# An antibody meets an Acinetobacter phage tail protein

The starting design is an antibody Fv whose heavy- and light-chain loops sit against a lysine-rich face of an Acinetobacter phage tail protein.

Target: MIQIEGTLPVALKKLDGQTEIKSKKIVMRQMTAIEYLQRQAAIKEGQFIAIADLAIMTRLIDADGNEHEITYDMLGHSSRANLDYLSDKRVELDAKEAAESSELEPK

Starting design: VH: QVQLVQSGAEVKKPGASVKVSCKASGYTFTWFSINWMRQAPGQGLEWMGWIYPSDGLITYADKFQGRVTFTLDTSISTAYMELSRLRSDDTAVYYCARDTSDWYVDILEYWGQGTLVTVSS VL: DVVMTQSPLSLPVTLGQPASISCRSSQSLLYGNGEYLLHWYLQKPGQSPQLLIYLASNRASGVPDRFSGSGSGTDFTLKISRVEAEDVGVYYCMQVIQLPFTFGQGTKLEIK

In silico complex, binder last:
Amino acid sequence: MIQIEGTLPVALKKLDGQTEIKSKKIVMRQMTAIEYLQRQAAIKEGQFIAIADLAIMTRLIDADGNEHEITYDMLGHSSRANLDYLSDKRVELDAKEAAESSELEPK
Amino acid sequence: QVQLVQSGAEVKKPGASVKVSCKASGYTFTWFSINWMRQAPGQGLEWMGWIYPSDGLITYADKFQGRVTFTLDTSISTAYMELSRLRSDDTAVYYCARDTSDWYVDILEYWGQGTLVTVSS
Amino acid sequence: DVVMTQSPLSLPVTLGQPASISCRSSQSLLYGNGEYLLHWYLQKPGQSPQLLIYLASNRASGVPDRFSGSGSGTDFTLKISRVEAEDVGVYYCMQVIQLPFTFGQGTKLEIK
Repeated sequence: MIQIEGTLPVALKKLDGQTEIKSKKIVMRQMTAIEYLQRQAAIKEGQFIAIADLAIMTRLIDADGNEHEITYDMLGHSSRANLDYLSDKRVELDAKEAAESSELEPK
Repeated sequence: QVQLVQSGAEVKKPGASVKVSCKASGYTFTWFSINWMRQAPGQGLEWMGWIYPSDGLITYADKFQGRVTFTLDTSISTAYMELSRLRSDDTAVYYCARDTSDWYVDILEYWGQGTLVTVSS
Repeated sequence: DVVMTQSPLSLPVTLGQPASISCRSSQSLLYGNGEYLLHWYLQKPGQSPQLLIYLASNRASGVPDRFSGSGSGTDFTLKISRVEAEDVGVYYCMQVIQLPFTFGQGTKLEIK
């Protein structure tokens, strides 16, 4: 699975029981077909598709290297700097995927 | 330089509420959480919770859940702590402190000067 | 809640002599990245707490090198190699491994 790593300009925080997860580190992967369909079924009126996509495609990496979900609301409430960064990373991921597809086609 | 400047001392009666302000300067306000602590006279420090402006996440210590509210006014880089239904044992100096975003954990590096709240009959 | 226990609670020290303060936690403060999630603060008379040591052993910016932190697991120590007059105050350890964050009861350092 093609993926790209990154470092957010502003940390995201979430709670896991009594433990705080605070990190700037992320990994982004393309949505699977099932994830795409699930996003289509779950999107609510008034939500922005771009934010919903980024939330599904991106995982927060803690100090142990474990991946955690990033929710629509986490991104929707986060700094604009984070949204701009993730948007740029999505462009980078798409370019990486396209380049690897070209290398597989020369025959 | 980072500064946290708190509002002045307050005298309140039992049952009232108090709202303490914490004005931040010298950094990007929305990028760092604000923690609230208190210290009763002659006693140790007690953590009350934090608010993170970047994603709106708020955590209150269970002891204060239901009585404390953290809010922000990002237009003036100010955090607020409101404590309701005051009791005499809420008499304390209340502190705000900023964490750092450079670590996976909270590190309370910069503290306000403290706000004395006295609750007396 | 994680209980933080300091000893001694009162520490009279002769000027220029070393001082040592112990902090014990009720559970391990080891985080998965290998760091110990313990900080030390000094509250000088009439002042707000100031950060001295973060993550058990790292000196905060501007803190003199006579201050050092060590320890692991549940047992941590703050050392002052040569006590100076400006070191007077109350020292607190603080854990940030789990909510609620908690402090030790404090160690009051005084010059004899």

All structures and binding outcomes here are computed predictions, not measurements. H: and L: mark the binder's heavy and light chains, and unprefixed residues belong to the target. Numbering runs sequentially along each chain.

CDR-H2 lies along Ala11 to Leu15 and reaches Ser78. CDR-H3 pairs aspartates with Lys13 and Lys22, while the light chain meets Gln18, Ala63 and Asp64. Each candidate is built from and compared with the current lead, initially this design.

## L:Tyr31→Phe and L:Gly32→Leu

Problem: In CDR-L1, L:Tyr31 rests on Ala63, and the L:Gly32 backbone hydrogen-bonds to Asp64. Do you think these mutations push affinity up or down?

Solution: Down, the prediction says, and no reliable pose emerges. The loop may need glycine's flexibility or tyrosine's hydroxyl.

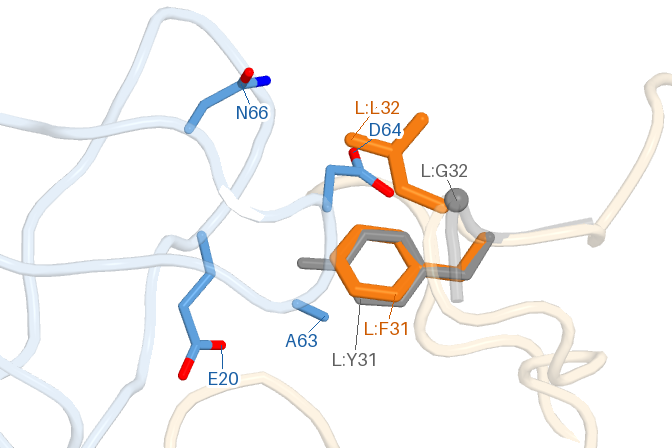
L:Tyr31→Phe and L:Gly32→Leu overlaid on the starting pose near Ala63 and Asp64, with old side chains gray, new ones orange and target residues blue. Here and below, any dashes link polar atoms that lie close in one sampled model; the text follows the consensus of the predictions, so the two can differ.

## H:Ser54→Arg

Problem: H:Ser54 in CDR-H2 shares a backbone hydrogen bond with Ser78. What does arginine do to affinity?

Solution: It lowers predicted affinity, so the starting design stays. The pose is uncertain, but a long, positive side chain may fit poorly so near the target's backbone.

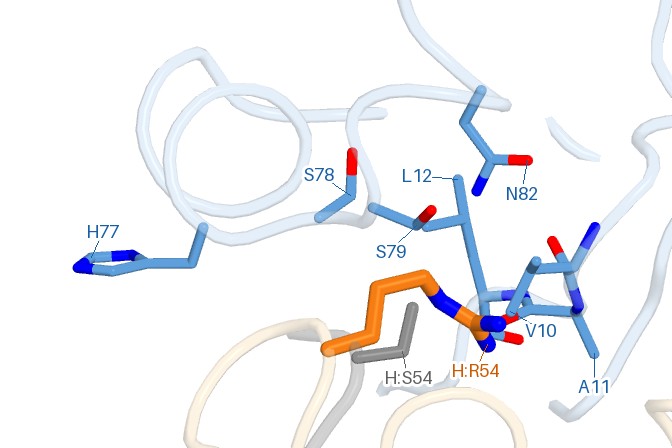
H:Ser54→Arg overlaid on the starting pose near Ala11 and Ser78.

## H:Asp55→His and H:Trp103→Asp

Problem: H:Asp55 in CDR-H2 only grazes Lys13, Met74, His77 and Ser78, and H:Trp103 in CDR-H3 brushes Lys22. Would I regret ordering this pair?

Solution: No, predicted binding improves, and this becomes the current lead. H:His55 nestles against Leu12, Lys13, Met74 and His77, hydrogen-bonding to the Lys13 and His77 backbones. H:Asp103 makes a backbone bond with Ser23 and a salt bridge with Lys25. Nearby, H:Trp50 gains a hydrogen bond to Glu20, and H:Leu57 reaches Leu15. Closer packing or better charge pairing could explain the gain.

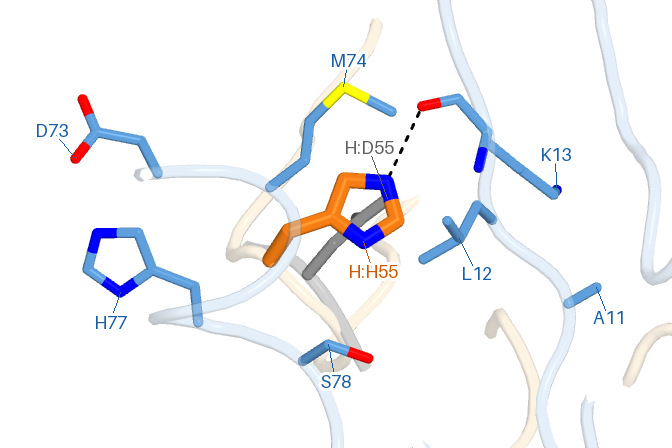
H:Asp55→His beside Leu12, Lys13, Met74 and His77.

## H:Ser54→Met and H:Asp99→Gln

Problem: H:Ser54 hydrogen-bonds to Ser78, and H:Asp99 in CDR-H3 forms salt bridges with Lys13 and Lys22. Which way would you expect affinity to move?

Solution: Sharply down in the prediction, with no dependable pose. Neutral glutamine cannot keep the salt bridges, a likely cost, though methionine may contribute too.

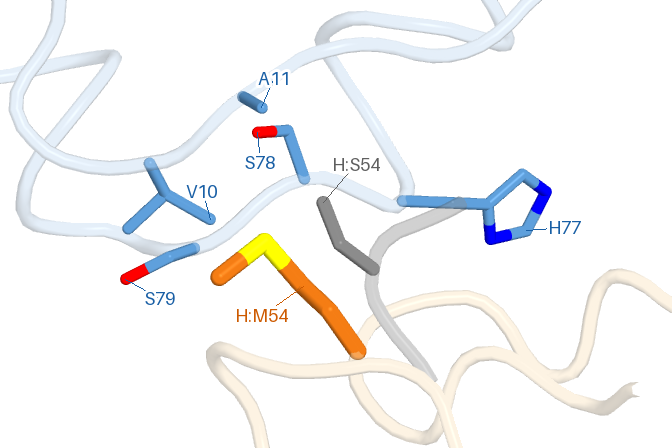
H:Ser54→Met overlaid on the lead's pose near Val10 and Ser78.

## H:Tyr104→Lys and L:Gln98→Leu

Problem: H:Tyr104 in CDR-H3 lies against Ser23, Lys25, Asp62 and Ala63, while L:Gln98 in CDR-L3 touches Gln18. What happens to affinity?

Solution: Predicted affinity falls steeply, and the binder cannot be placed with confidence. Swapping a broad ring for a positive charge beside Lys25 looks unfavorable, but the light-chain mutation may share the blame.

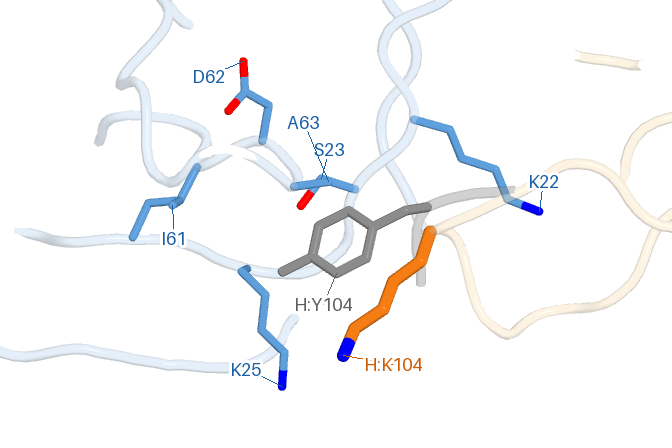
H:Tyr104→Lys overlaid on the lead's pose near Lys25, Asp62 and Ala63.

## H:Trp50→Asn and H:Asp99→Tyr

Problem: H:Trp50 in CDR-H2 covers Lys13, Leu15 and Glu20, hydrogen-bonding to the last. H:Asp99 pairs with Lys13 and Lys22. Is this an order I'd regret?

Solution: Probably; modelled binding gets much worse, leaving no trustworthy pose. Lys13 stands to lose both an aromatic cover and a countercharge, and either could matter.

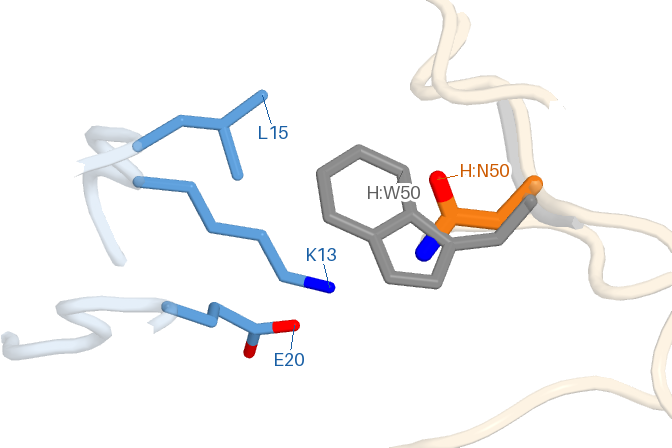
H:Trp50→Asn overlaid on the lead's pose near Lys13, Leu15 and Glu20.

## H:Ser54→Asn

Problem: H:Ser54 offers its hydroxyl to Ser78. In your view, does asparagine send affinity up or down?

Solution: Up, by the prediction, making this the current lead. H:Asn54 contacts Val10 and Ser78 and hydrogen-bonds to the backbones of Ala11, Ser78 and Ser79. H:Leu57 picks up Lys14, while H:His55 loses its backbone bond to His77. A compact amide seems to reach groups that serine cannot, without the length of arginine or methionine.

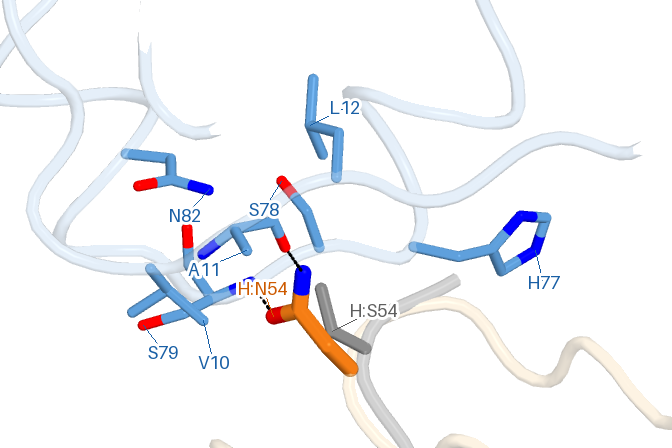
H:Ser54→Asn among Val10, Ala11, Ser78 and Ser79.

## H:His55→Asp

Problem: H:His55 sits against Leu12, Lys13 and His77 and bonds to the Lys13 backbone. What does restoring aspartate do to affinity?

Solution: Nothing meaningful; predicted affinity holds steady, and the current lead keeps histidine. Aspartate merely skims Lys13 and His77, so histidine's contacts appear dispensable. That suggests H:Asp103 supplies much of the earlier pair's gain, although H:Asn54 has since changed the surroundings.

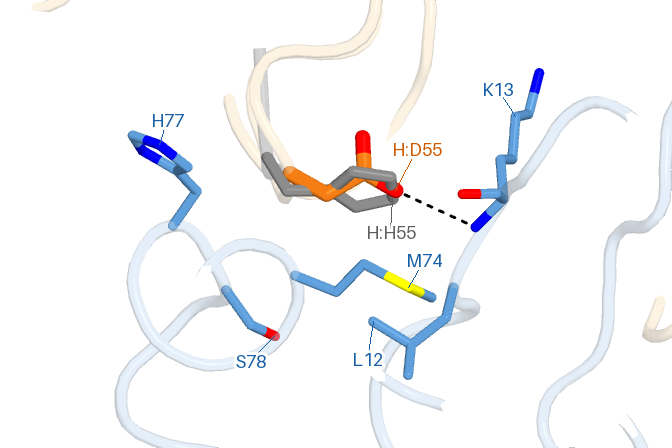
H:His55→Asp near Leu12, Lys13 and His77.

## H:Thr100→Ser and H:Ser101→Asp

Problem: These CDR-H3 neighbors hydrogen-bond through their backbones to Lys22 and Lys24, respectively. Would I be sorry to order both mutations?

Solution: No, computed binding improves, and both join the current lead. H:Ser100 keeps the Lys22 bond, and H:Asp101 forms a salt bridge with Lys24, although H:Asp106 loses its bridge to Lys22. The new charge pair is a plausible cause, but neither mutation is tested alone.

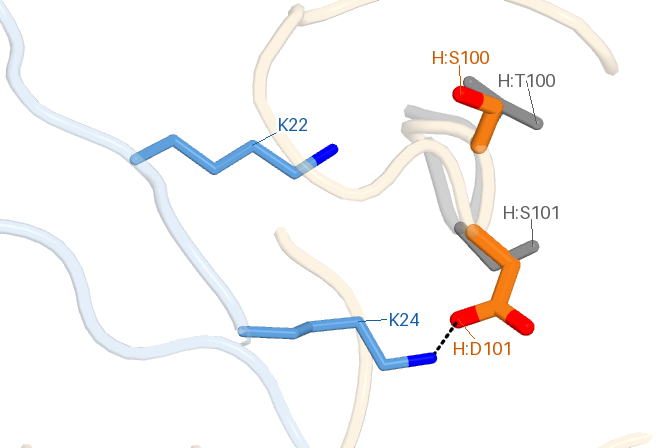
H:Thr100→Ser and H:Ser101→Asp beside Lys22 and Lys24.

## H:Tyr52→Leu and H:Tyr104→Ala

Problem: H:Tyr52 in CDR-H2 leans on Ala11 and Lys13 and bonds to the Ala11 backbone. H:Tyr104 spans Ser23, Lys25, Asp62 and Ala63. What's your call on affinity, up or down?

Solution: Far down, as modelled. H:Leu52 retains only Lys13, and H:Ala104 hardly reaches Lys22 and Ala63. H:Asn54 also loses its hold on Val10, Ala11 and Ser79. The rings probably provide packing and help position their neighbors, though their shares are unclear.

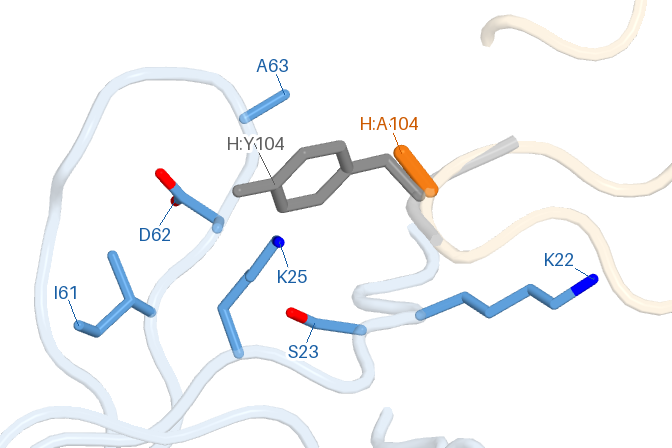
H:Tyr104→Ala near Ser23, Lys25, Asp62 and Ala63.

## H:Leu57→Ala and L:Leu99→Ile

Problem: H:Leu57 in CDR-H2 lies across Lys13, Lys14 and Leu15. L:Leu99 in CDR-L3 holds Gln18 through packing and backbone hydrogen bonds. How does affinity respond?

Solution: It is predicted to drop. H:Ala57 makes no lasting contact and H:Trp50 loses Leu15, though H:Tyr52 gains Leu12 and H:His55 gains Ser78. L:Ile99 preserves the Gln18 contacts and adds Leu15, so lost heavy-chain packing seems the likelier cause.

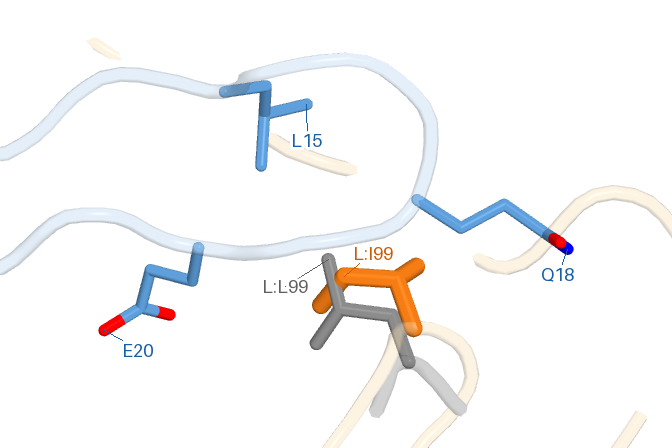
L:Leu99→Ile beside Leu15 and Gln18.

## H:Asp106→Gly and L:Asn33→Trp

Problem: H:Asp106 in CDR-H3 forms a salt bridge with Lys13 but sits near the like-charged Glu20. L:Asn33 in CDR-L1 touches Ala63. Would I regret this candidate?

Solution: Probably; expected binding is far weaker, and the pose is unresolved. Losing the bridge may outweigh any relief from repulsion, or tryptophan may crowd Ala63.

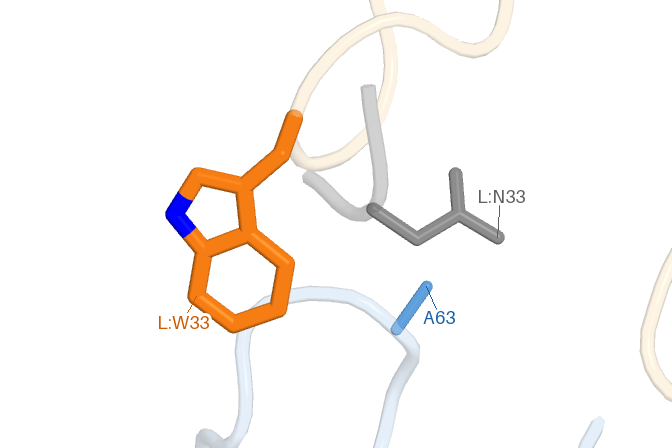
L:Asn33→Trp overlaid on the lead's pose near Ala63.

## H:Ser100→Gln and L:Leu99→Asp

Problem: The H:Ser100 backbone bonds to Lys22, while L:Leu99 both presses against Gln18 and bonds to it. Would you bet on higher or lower affinity?

Solution: Much lower, according to the prediction. H:Gln100 scarcely meets Lys22, and L:Asp99 keeps only backbone bonding to Gln18. H:Asp99 loses its Lys13 bridge, and H:His55 loses Met74. Added bulk in CDR-H3 or lost hydrophobic packing in CDR-L3 may unsettle the wider interface.

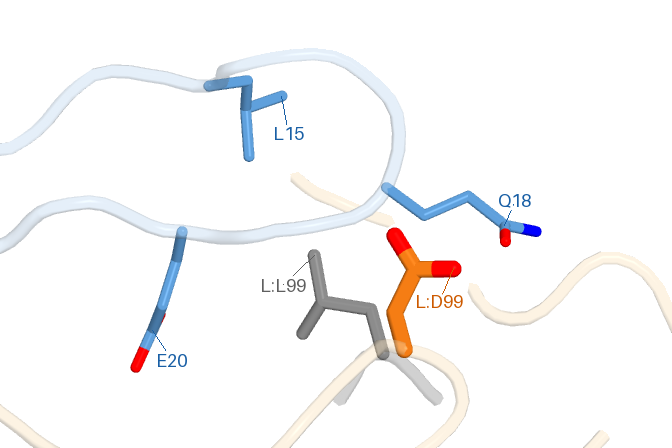
L:Leu99→Asp near Leu15, Gln18 and Glu20.

## H:Trp31→Phe and L:Glu35→Gln

Problem: H:Trp31 in CDR-H1 rests on Val10, and L:Glu35 in CDR-L1 has no consistent target contact. What do these mutations do to affinity?

Solution: Computed affinity stays about level, so the current lead stands. H:Phe31 still covers Val10, and L:Gln35 remains uninvolved. A smaller ring apparently suffices.

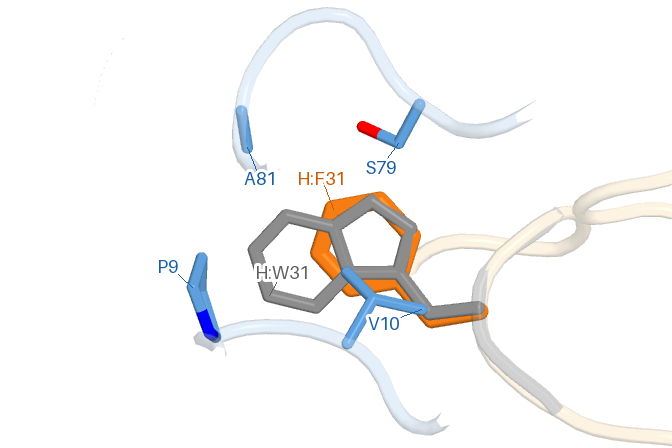
H:Trp31→Phe beside Pro9 and Val10.

## H:Trp31→Phe and H:His55→Asp

Problem: H:Trp31 touches Val10, while H:His55 contacts Leu12, Lys13, Met74 and His77. Would ordering this combination be a mistake?

Solution: Not really; predicted binding is essentially unchanged, and neither mutation is carried forward. H:Phe31 keeps Val10, and H:Asp55 meets only His77. H:Asn54 loses its Ala11 bond and H:Leu57 loses Lys14, but H:Asp106 regains its Lys22 bridge, which may compensate.

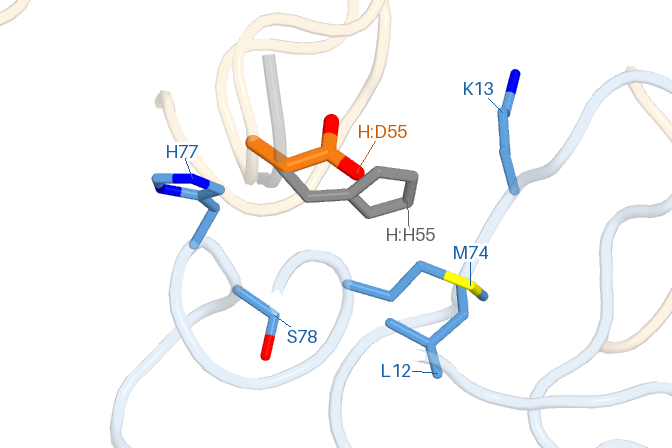
H:His55→Asp near Lys13, Met74 and His77.

## What this target wants

The best design carries H:Ser54→Asn, H:Asp55→His, H:Thr100→Ser, H:Ser101→Asp and H:Trp103→Asp. Its predicted binding ranks far above the starting design's, with a confidently modelled interface.

Final design: VH: QVQLVQSGAEVKKPGASVKVSCKASGYTFTWFSINWMRQAPGQGLEWMGWIYPNHGLITYADKFQGRVTFTLDTSISTAYMELSRLRSDDTAVYYCARDSDDDYVDILEYWGQGTLVTVSS VL: DVVMTQSPLSLPVTLGQPASISCRSSQSLLYGNGEYLLHWYLQKPGQSPQLLIYLASNRASGVPDRFSGSGSGTDFTLKISRVEAEDVGVYYCMQVIQLPFTFGQGTKLEIK

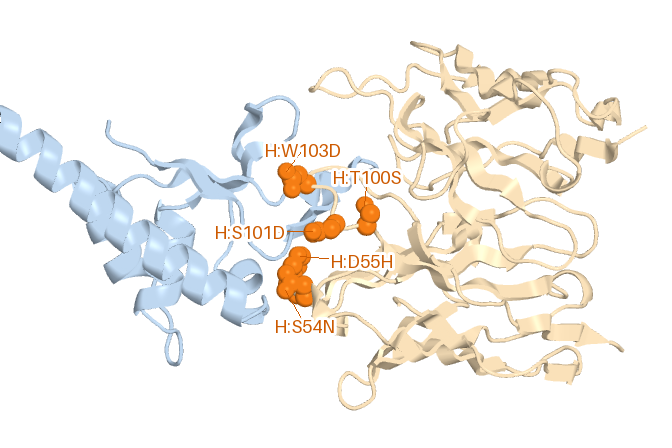
The final complex, with the target pale blue, the binder pale orange and side chains that differ from the start as orange spheres.

The predictions favor an acidic CDR-H3 facing the target's lysines: H:Asp99 at Lys13 and Lys22, H:Asp101 at Lys24, H:Asp103 at Lys25 and H:Asp106 at Lys13. They also favor a compact amide, H:Asn54, against exposed target backbone.

Around these polar contacts, they prefer aromatic rings at H:Trp50, H:Tyr52 and H:Tyr104, and aliphatic packing at H:Leu57 and L:Leu99. There is latitude at H:Trp31, H:His55 and L:Glu35, which tolerate phenylalanine, aspartate and glutamine, respectively.

They disfavor long side chains in place of H:Asn54, removing CDR-H3 acids, trimming the main packing residues, putting a charge at L:Leu99, and adding bulk at H:Ser100, L:Gly32 or L:Asn33. Most of these warnings come from paired mutations, so each position's own contribution remains an inference.